User: The target is translation elongation factor EFTu-like domain-containing protein.

Target sequence: MAEEKKDLGREVGRITHYFDKIGVAVIELSGELKVGDTIVVTSHEKEFEQKVDSIQVEHQQVQQARPGDAVGLKVSQPVKEGDMAYLKQV

Starting nanobody, numbered sequentially along the chain: EVQLLESGGGEVQPGGSLRLSCAASGFAISDYFTHWYRQAPGKQREWVSTIADDGYILYAESVKGRFTISRDNAKNTLYLQMSSLRAEDTAVYYCARSDGDFDYADVWGQGTLVTVKP

Co-folded model of the target and the binder:
């Protein structure tokens, strides 16, 4: 039925790839993301939160990215395609 | 010892196609991220496409649907198949290698010129 929000914040994107050697996730954004934001990354079996220290769009460092962008983002724990990212409320 | 050598550039009419090659020596192309970049006269070098060491492929929005990156690990060669070429695709095309850092490439080829006639 309708699900309760888990206090994860606003959905900001979906993981589309993970480069495990360098710890970088590719995220297709559905919401705005800025350097300094805190995100929660979640899957069926785990979740973790982290600060966004850098964002890359088309191999360039940016301070913010918009819905529809594919961004590269270092993540503190391994992720998989299909994991979701949420912008934690400030 | 570590080298990248591009070939396949030339003149082409709008709507035409070209295939660029990049022969690598001194390292196995499958162990690195490999990229195509381009630089038009008077402009900054811009990223075109990447194939990661694990085979994941990325394209700049400006070339999606028209360009295809690929590699042949047995020949140690990176390719860029370009189609539906436009005047704005005129540039010197470079292949490059990085060990996974999207902001930095440590080996560059000399470039091959692609000219799309107006």
């Amino acid at each position: 039925m309708a699900e309760e929000k888990k206090d994860l914040g606003r959905e900001v994107g979906r993981i589309t790839h993970y480069f495990d050697k360098i710890g970088v996730a590719v995220i297709e954004l559905s919401g705005e993301l800025k350097v300094g934001d805190t995100i929660v990354v979640t899957s069926h079996e785990k979740e973790f939160e982290q600060k966004v220290d850098s964002i890359q769009v088309e191999h360039q460092q940016v301070q913010q990215a918009r819905p529809g962008d594919a961004v590269g983002l270092k993540v503190s724990q391994p992720v998989k395609e299909g994991d979701m990212a949420y912008l934690k409320q400030v | 010892e570590v080298q990248l050598l591009e070939s396949g550039g030339g003149e082409v009419q709008p709507g035409g196609s070209l295939r660029l090659s990049c022969a690598a020596s001194g390292f196995a192309i499958s162990d690195y991220f490999t990229h195509w970049y381009r630089q038009a006269p008077g402009k900054q070098r811009e990223w075109v496409s990447t194939i990661a060491d694990d085979g994941y492929i990325l394209y700049a929005e400006s070339v999606k649907g028209r360009f295809t990156i690929s590699r042949d690990n047995a020949k140690n060669t990176l390719y860029l198949q370009m189609s539906s070429l436009r005047a704005e695709d005129t540039a010197v095309y470079y292949c490059a290698r990085s060990d996974g850092d999207f902001d930095y490439a440590d080996v560059w080829g000399q470039g091959t010129l692609v000219t799309v006639k107006p």

Advisor: Every structure and effect on binding described here comes from computation, not experiment.

User: The first mutant is D54W/D103N. The binder's Asp54, in CDR2, hydrogen-bonds to target His17 and rests on Phe19; its Asp103, in CDR3, hydrogen-bonds to target Gln56 and Gln61. Is this predicted to be a stronger or weaker binder than the start?

Advisor: A weaker one, so the start remains the running best. No reliable bound structure emerges. Tryptophan may fit poorly beside target His17, but the effects of the swaps cannot be separated.

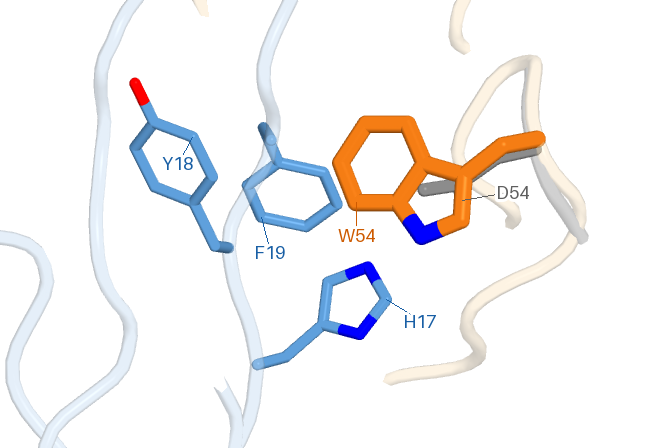
D54W overlaid on the earlier pose, with the old side chain gray, the new one orange, and target His17, Tyr18 and Phe19 blue. Here and below, any dashes link polar atoms that lie close in one sampled model; the text counts only contacts that most of the models share.

User: In CDR2, Asp53 forms a salt bridge with target Lys21. Is the D53Y mutant predicted to bind more tightly than the running best?

Advisor: Yes, far more tightly, and it becomes the running best. Tyr53 lies against target Phe19 and Lys21, hydrogen-bonding to the backbone of Asp20 and Lys21 and to the Asp20 side chain. The binder's Phe33 also gains contact with target Ile22. A ring that covers nonpolar surface while offering a hydroxyl probably suits this loop better than a charge does.

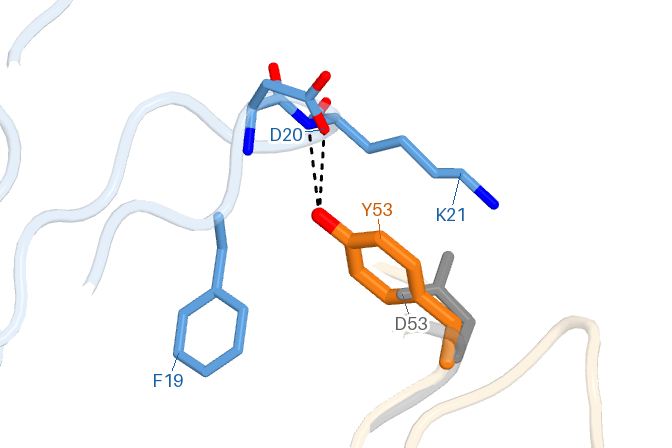
D53Y beside target Phe19, Asp20 and Lys21.

User: Phe102 in CDR3 now touches target Phe19, Ile22, Val24, Gln56 and His59. How does F102Q alter the predicted interaction?

Advisor: It is greatly diminished, and the swap is dropped. The mutant cannot be placed with confidence. Glutamine is probably too polar for this largely hydrophobic patch.

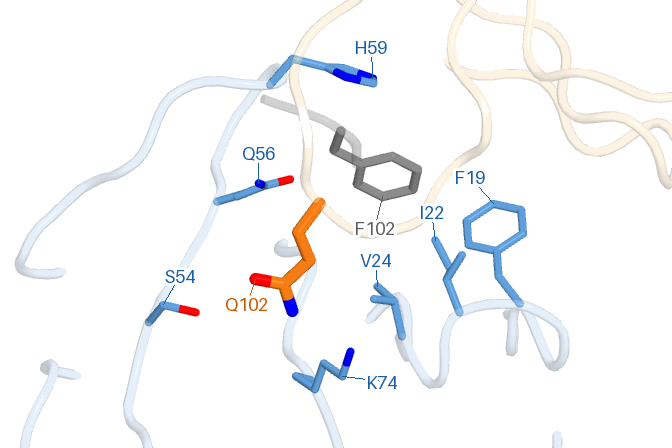
F102Q overlaid on the earlier pose, near target Phe19, Ile22, Val24, Gln56 and His59.

User: Y53R/D54S changes the binder's Tyr53, which contacts target Phe19, Asp20 and Lys21, and its Asp54, which bonds to target His17. Should this pair be avoided?

Advisor: Yes, predicted binding drops sharply, with no dependable pose. Losing the ring and putting a positive charge near target Lys21 could both hurt, as could the shorter serine.

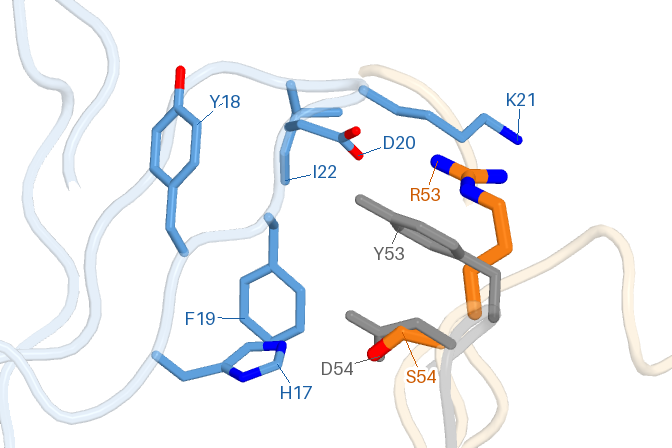
Y53R/D54S overlaid on the earlier pose, with target His17 through Ile22.

User: Ala52 in CDR2 sits against target Phe19. Which better describes A52E: a stronger predicted binder than the running best, or a weaker one?

Advisor: A much weaker one. Its binding geometry is uncertain, but glutamate likely forces bulk and charge into a small space beside the target's ring.

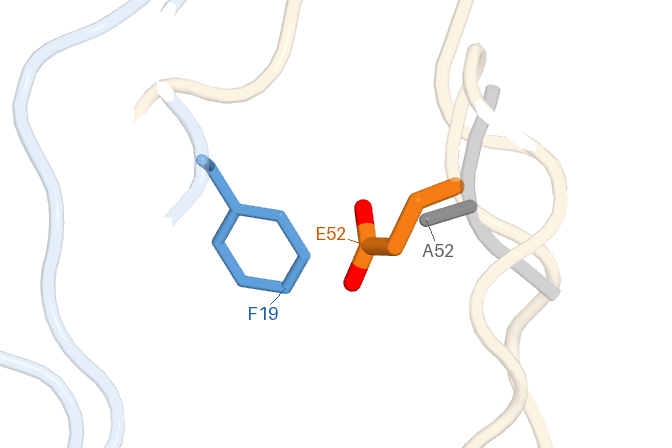
A52E beside target Phe19.

User: A52G instead removes the methyl group that meets target Phe19. Is this mutant expected to bind more tightly?

Advisor: No, about as tightly, so Ala52 stays. Glycine only grazes target Phe19, suggesting that smallness matters more here than the methyl contact.

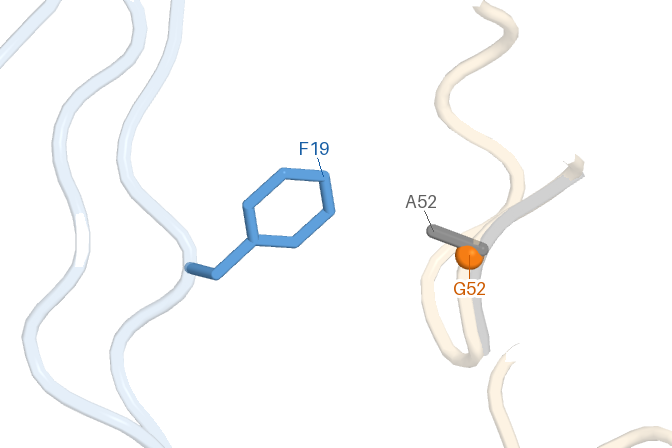
A52G beside target Phe19.

User: Gly100 in CDR3 just brushes target Ile22. What does G100A do to the computed interaction?

Advisor: It leaves it essentially unaltered, and the swap is not kept. Alanine also makes only marginal contact with target Ile22, so its methyl seems to add little.

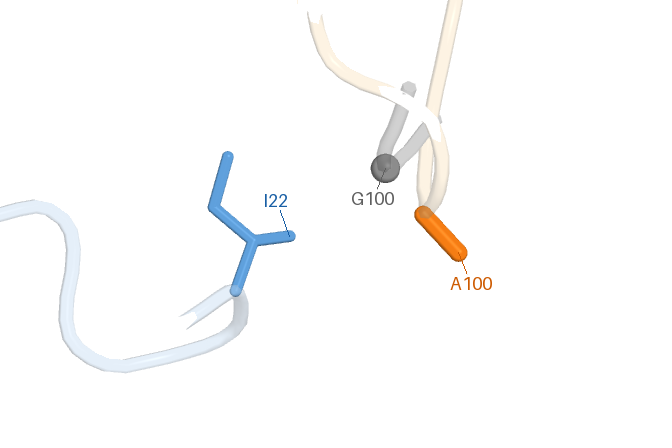
G100A near target Ile22.

User: Tyr56 in CDR2 lies against target His17 and Phe19. Should Y56S be avoided?

Advisor: Yes, modelled binding falls steeply. Serine scarcely reaches either residue, and the binder's Tyr53 loses its hydrogen bond to the target's Asp20 side chain. A new bond from binder Asp101 to target Gln56 apparently cannot make up for the missing aromatic cover on this strand.

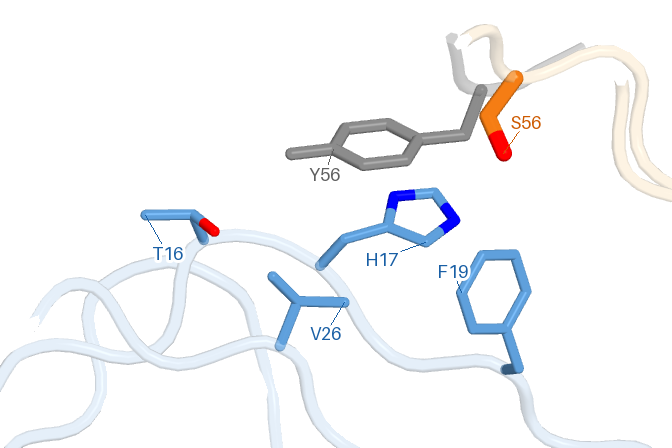
Y56S with target Thr16, His17, Phe19 and Val26.

User: F102D replaces the CDR3 ring that contacts the target patch around Phe19, Ile22 and Val24. Is the prediction a stronger binder or a weaker one?

Advisor: A far weaker one, without a trustworthy pose. Burying a carboxylate among hydrophobic side chains is probably costly, in keeping with the glutamine result.

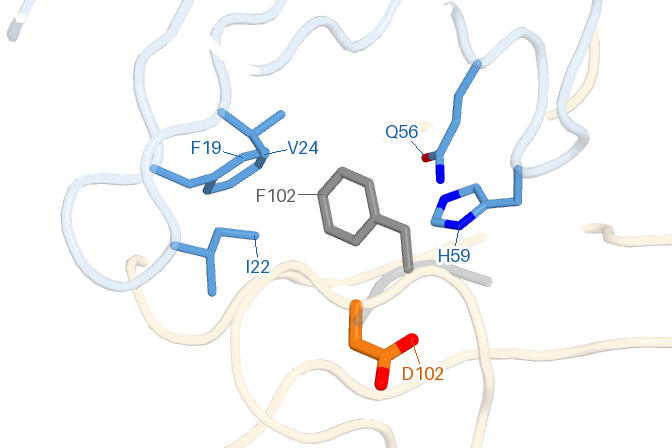
F102D overlaid on the earlier pose, near target Phe19, Ile22, Val24, Gln56 and His59.

User: Phe33 in CDR1 contacts target Phe19 and Ile22. Does F33V bind more tightly in the predictions?

Advisor: No, far less tightly, and how it would sit is unclear. Valine is still hydrophobic, so the likely problem is its shorter reach or branched shape.

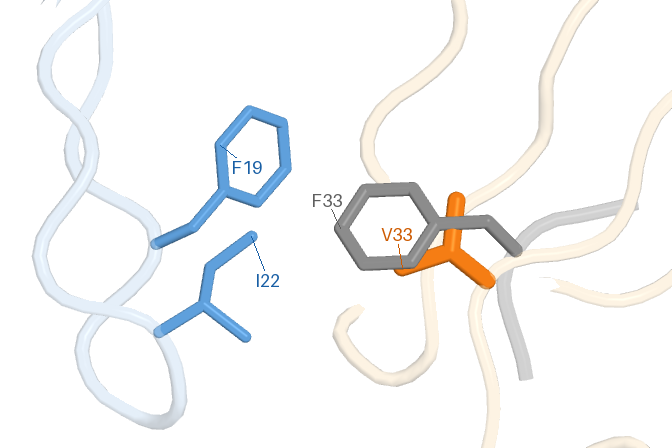
F33V with target Phe19 and Ile22.

User: D54F changes only the binder's Asp54, which bonds to target His17 and touches Phe19. How does the modelled interaction respond?

Advisor: It is greatly diminished, and no convincing complex emerges. Phenylalanine cannot make the hydrogen bond and may crowd the site. The earlier mutant carrying tryptophan here is consistent with that reading.

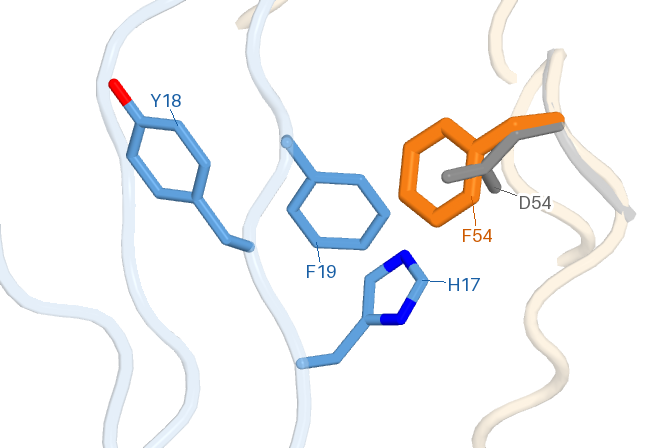
D54F overlaid on the earlier pose, with target His17, Tyr18 and Phe19.

User: G100Y puts a large ring where the binder's Gly100 hardly meets target Ile22. Should it be avoided?

Advisor: Not necessarily; it is predicted to be neutral, and the running best is unchanged. Tyr100 does settle against target Ile22, but extra packing at this spot seems to bring no net benefit.

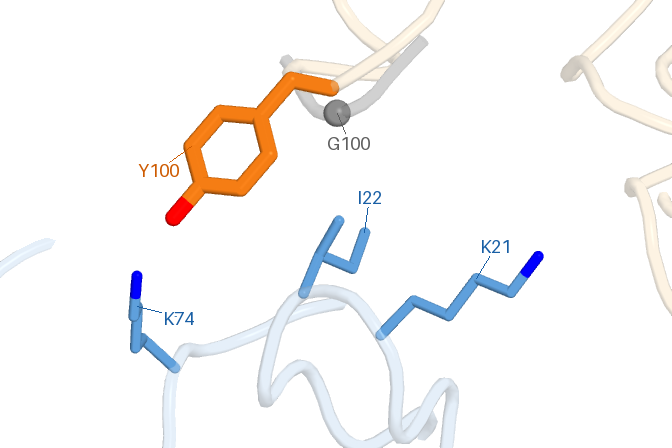
G100Y with target Lys21, Ile22 and Lys74.

User: F102L/D103L changes neighbours in CDR3: Phe102, on the target's hydrophobic patch, and Asp103, bonded to target Gln56 and Gln61. Is this a stronger or weaker predicted binder than the running best?

Advisor: A stronger one, and both swaps join D53Y in the running best. Leu102 contacts target Ile22 and makes a backbone hydrogen bond to His59. Binder Leu103 lies along target Gln56, His59, Gln60 and Gln61. Leucine plausibly preserves the hydrophobic character at 102 while covering the carbon portions of polar target side chains at 103, though neither swap can be credited alone.

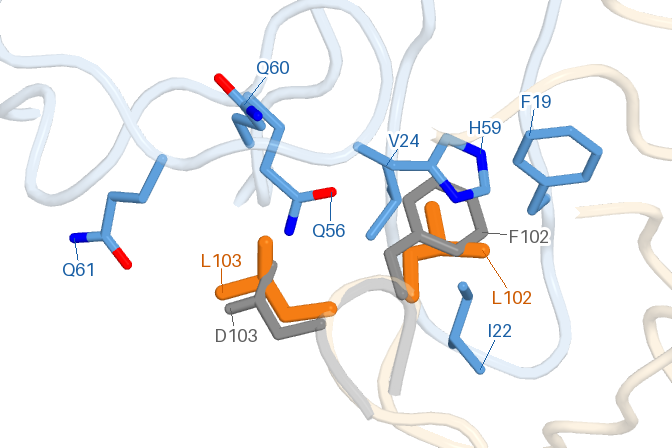
F102L/D103L with target Phe19, Ile22, Val24, Gln56, His59, Gln60 and Gln61.

User: In H35L/Y53L, the old His35 of CDR1 only skims target His59, while Tyr53 of CDR2 engages target Phe19, Asp20 and Lys21. Is tighter binding expected?

Advisor: No, much weaker binding is predicted, so neither swap stays. The binder's Leu35 and Thr50 now press against target His59, and its Leu102 against target Gln56, but its Leu53 makes no lasting contact. Losing the tyrosine's packing and hydrogen bonds probably outweighs those gains, although H35L may share the blame.

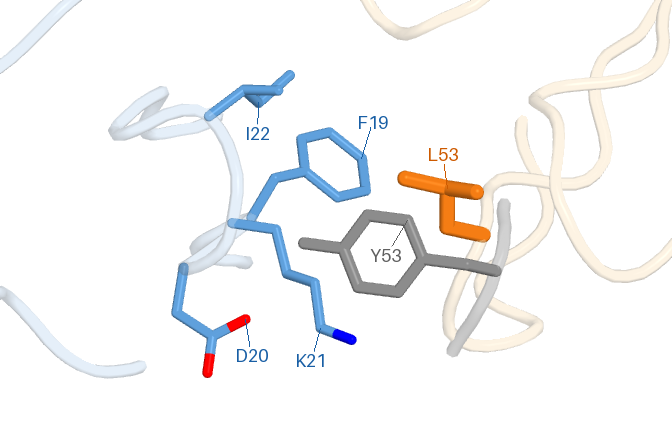
Y53L with target Phe19, Asp20, Lys21 and Ile22.

User: Y53V/Y56R replaces the CDR2 tyrosines that meet target Phe19, the first also touching Asp20 and Lys21, the second His17. How does it alter the predicted interaction?

Advisor: It is severely diminished, and the mutant has no reliable placement. Stripping aromatic contacts from around target Phe19 is a likely cause, but each swap's share is unknown.

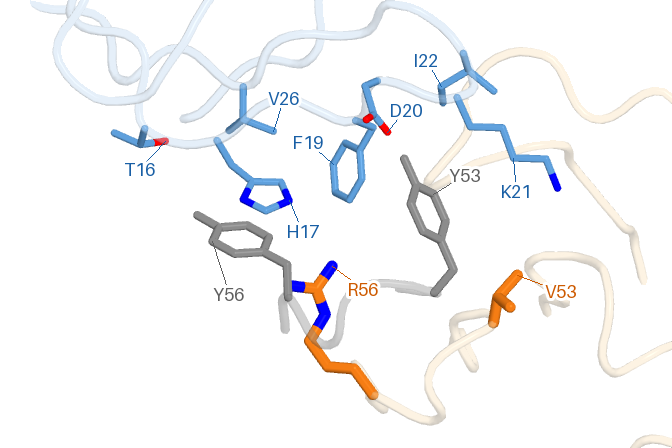
Y53V/Y56R with target His17, Phe19, Asp20, Lys21 and nearby residues.

User: G100D adds a charge at the binder's Gly100, which still only brushes target Ile22. Should it be avoided?

Advisor: No, it boosts predicted binding and joins the running best. Asp100 itself hardly touches target Ile22. Elsewhere, binder Leu102 loses its backbone hydrogen bond to target His59, and binder Glu61 comes close to the like-charged target Glu58. These contacts do not explain the gain.

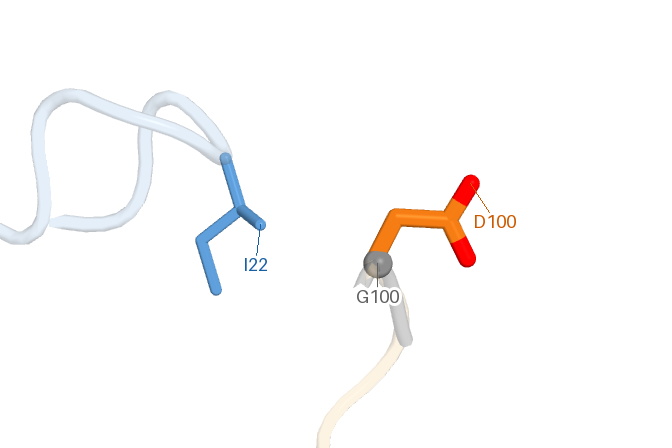
G100D near target Ile22.

User: Asp101 in CDR3 has no consistent contact with the target. Is D101L predicted to be a stronger binder or a weaker one?

Advisor: A weaker one, so Asp101 stays. Leu101 reaches target Phe19 and His59, and binder Asp100 now rests on target Ile22. Binder Leu102 trades target Ile22 and His59 for Val24 and a backbone hydrogen bond to Gln56, while binder Tyr53 loses its bond to the target's Asp20 side chain. The added leucine seems to shift CDR3 into a less favorable arrangement.

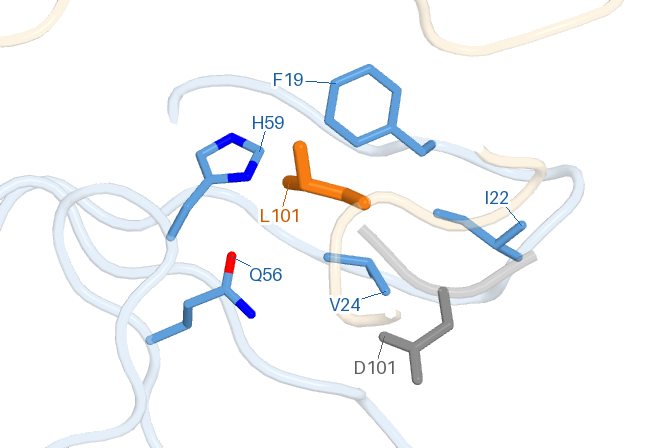
D101L with the old binder overlaid on the new pose, near target Phe19, Ile22, Val24, Gln56 and His59.

User: Which design is best overall?

Advisor: The one carrying D53Y/G100D/F102L/D103L. It is predicted to bind far better than the start, with moderate confidence in the modelled interface.

Final sequence: EVQLLESGGGEVQPGGSLRLSCAASGFAISDYFTHWYRQAPGKQREWVSTIAYDGYILYAESVKGRFTISRDNAKNTLYLQMSSLRAEDTAVYYCARSDDDLLYADVWGQGTLVTVKP

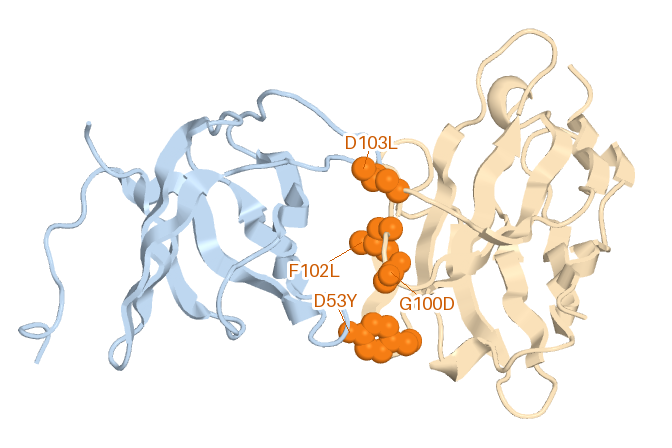
The final complex, with the target pale blue, the binder pale orange, and the side chains of D53Y/G100D/F102L/D103L as orange spheres.

User: What does this target want from a binder?

Advisor: The predictions favor surrounding target Phe19 with the binder's aromatic Phe33, Tyr53 and Tyr56, with Tyr53 also hydrogen-bonding to the target loop at Asp20 and Lys21. Nearby, they favor a small residue at binder position 52 and aspartate at 54, which bonds to target His17.

In CDR3 they favor leucines at 102 and 103 as a pair. In the final model, the first touches target Phe19, Ile22 and His59, and the second covers target Gln56 and His59 through Gln61. Binder position 100 tolerates varied side chains, with aspartate doing best for unclear reasons. Framework Trp47, Thr50 and Glu61 meet the target loop at Glu58 and His59, though no swap tests them.

The predictions argue against glutamate at binder position 52, large rings at 54, polar or charged residues at 102, leucine at 101, and giving up the rings at 33, 53 or 56. They also suggest that added contacts are no guarantee of improvement, especially when existing ones are displaced.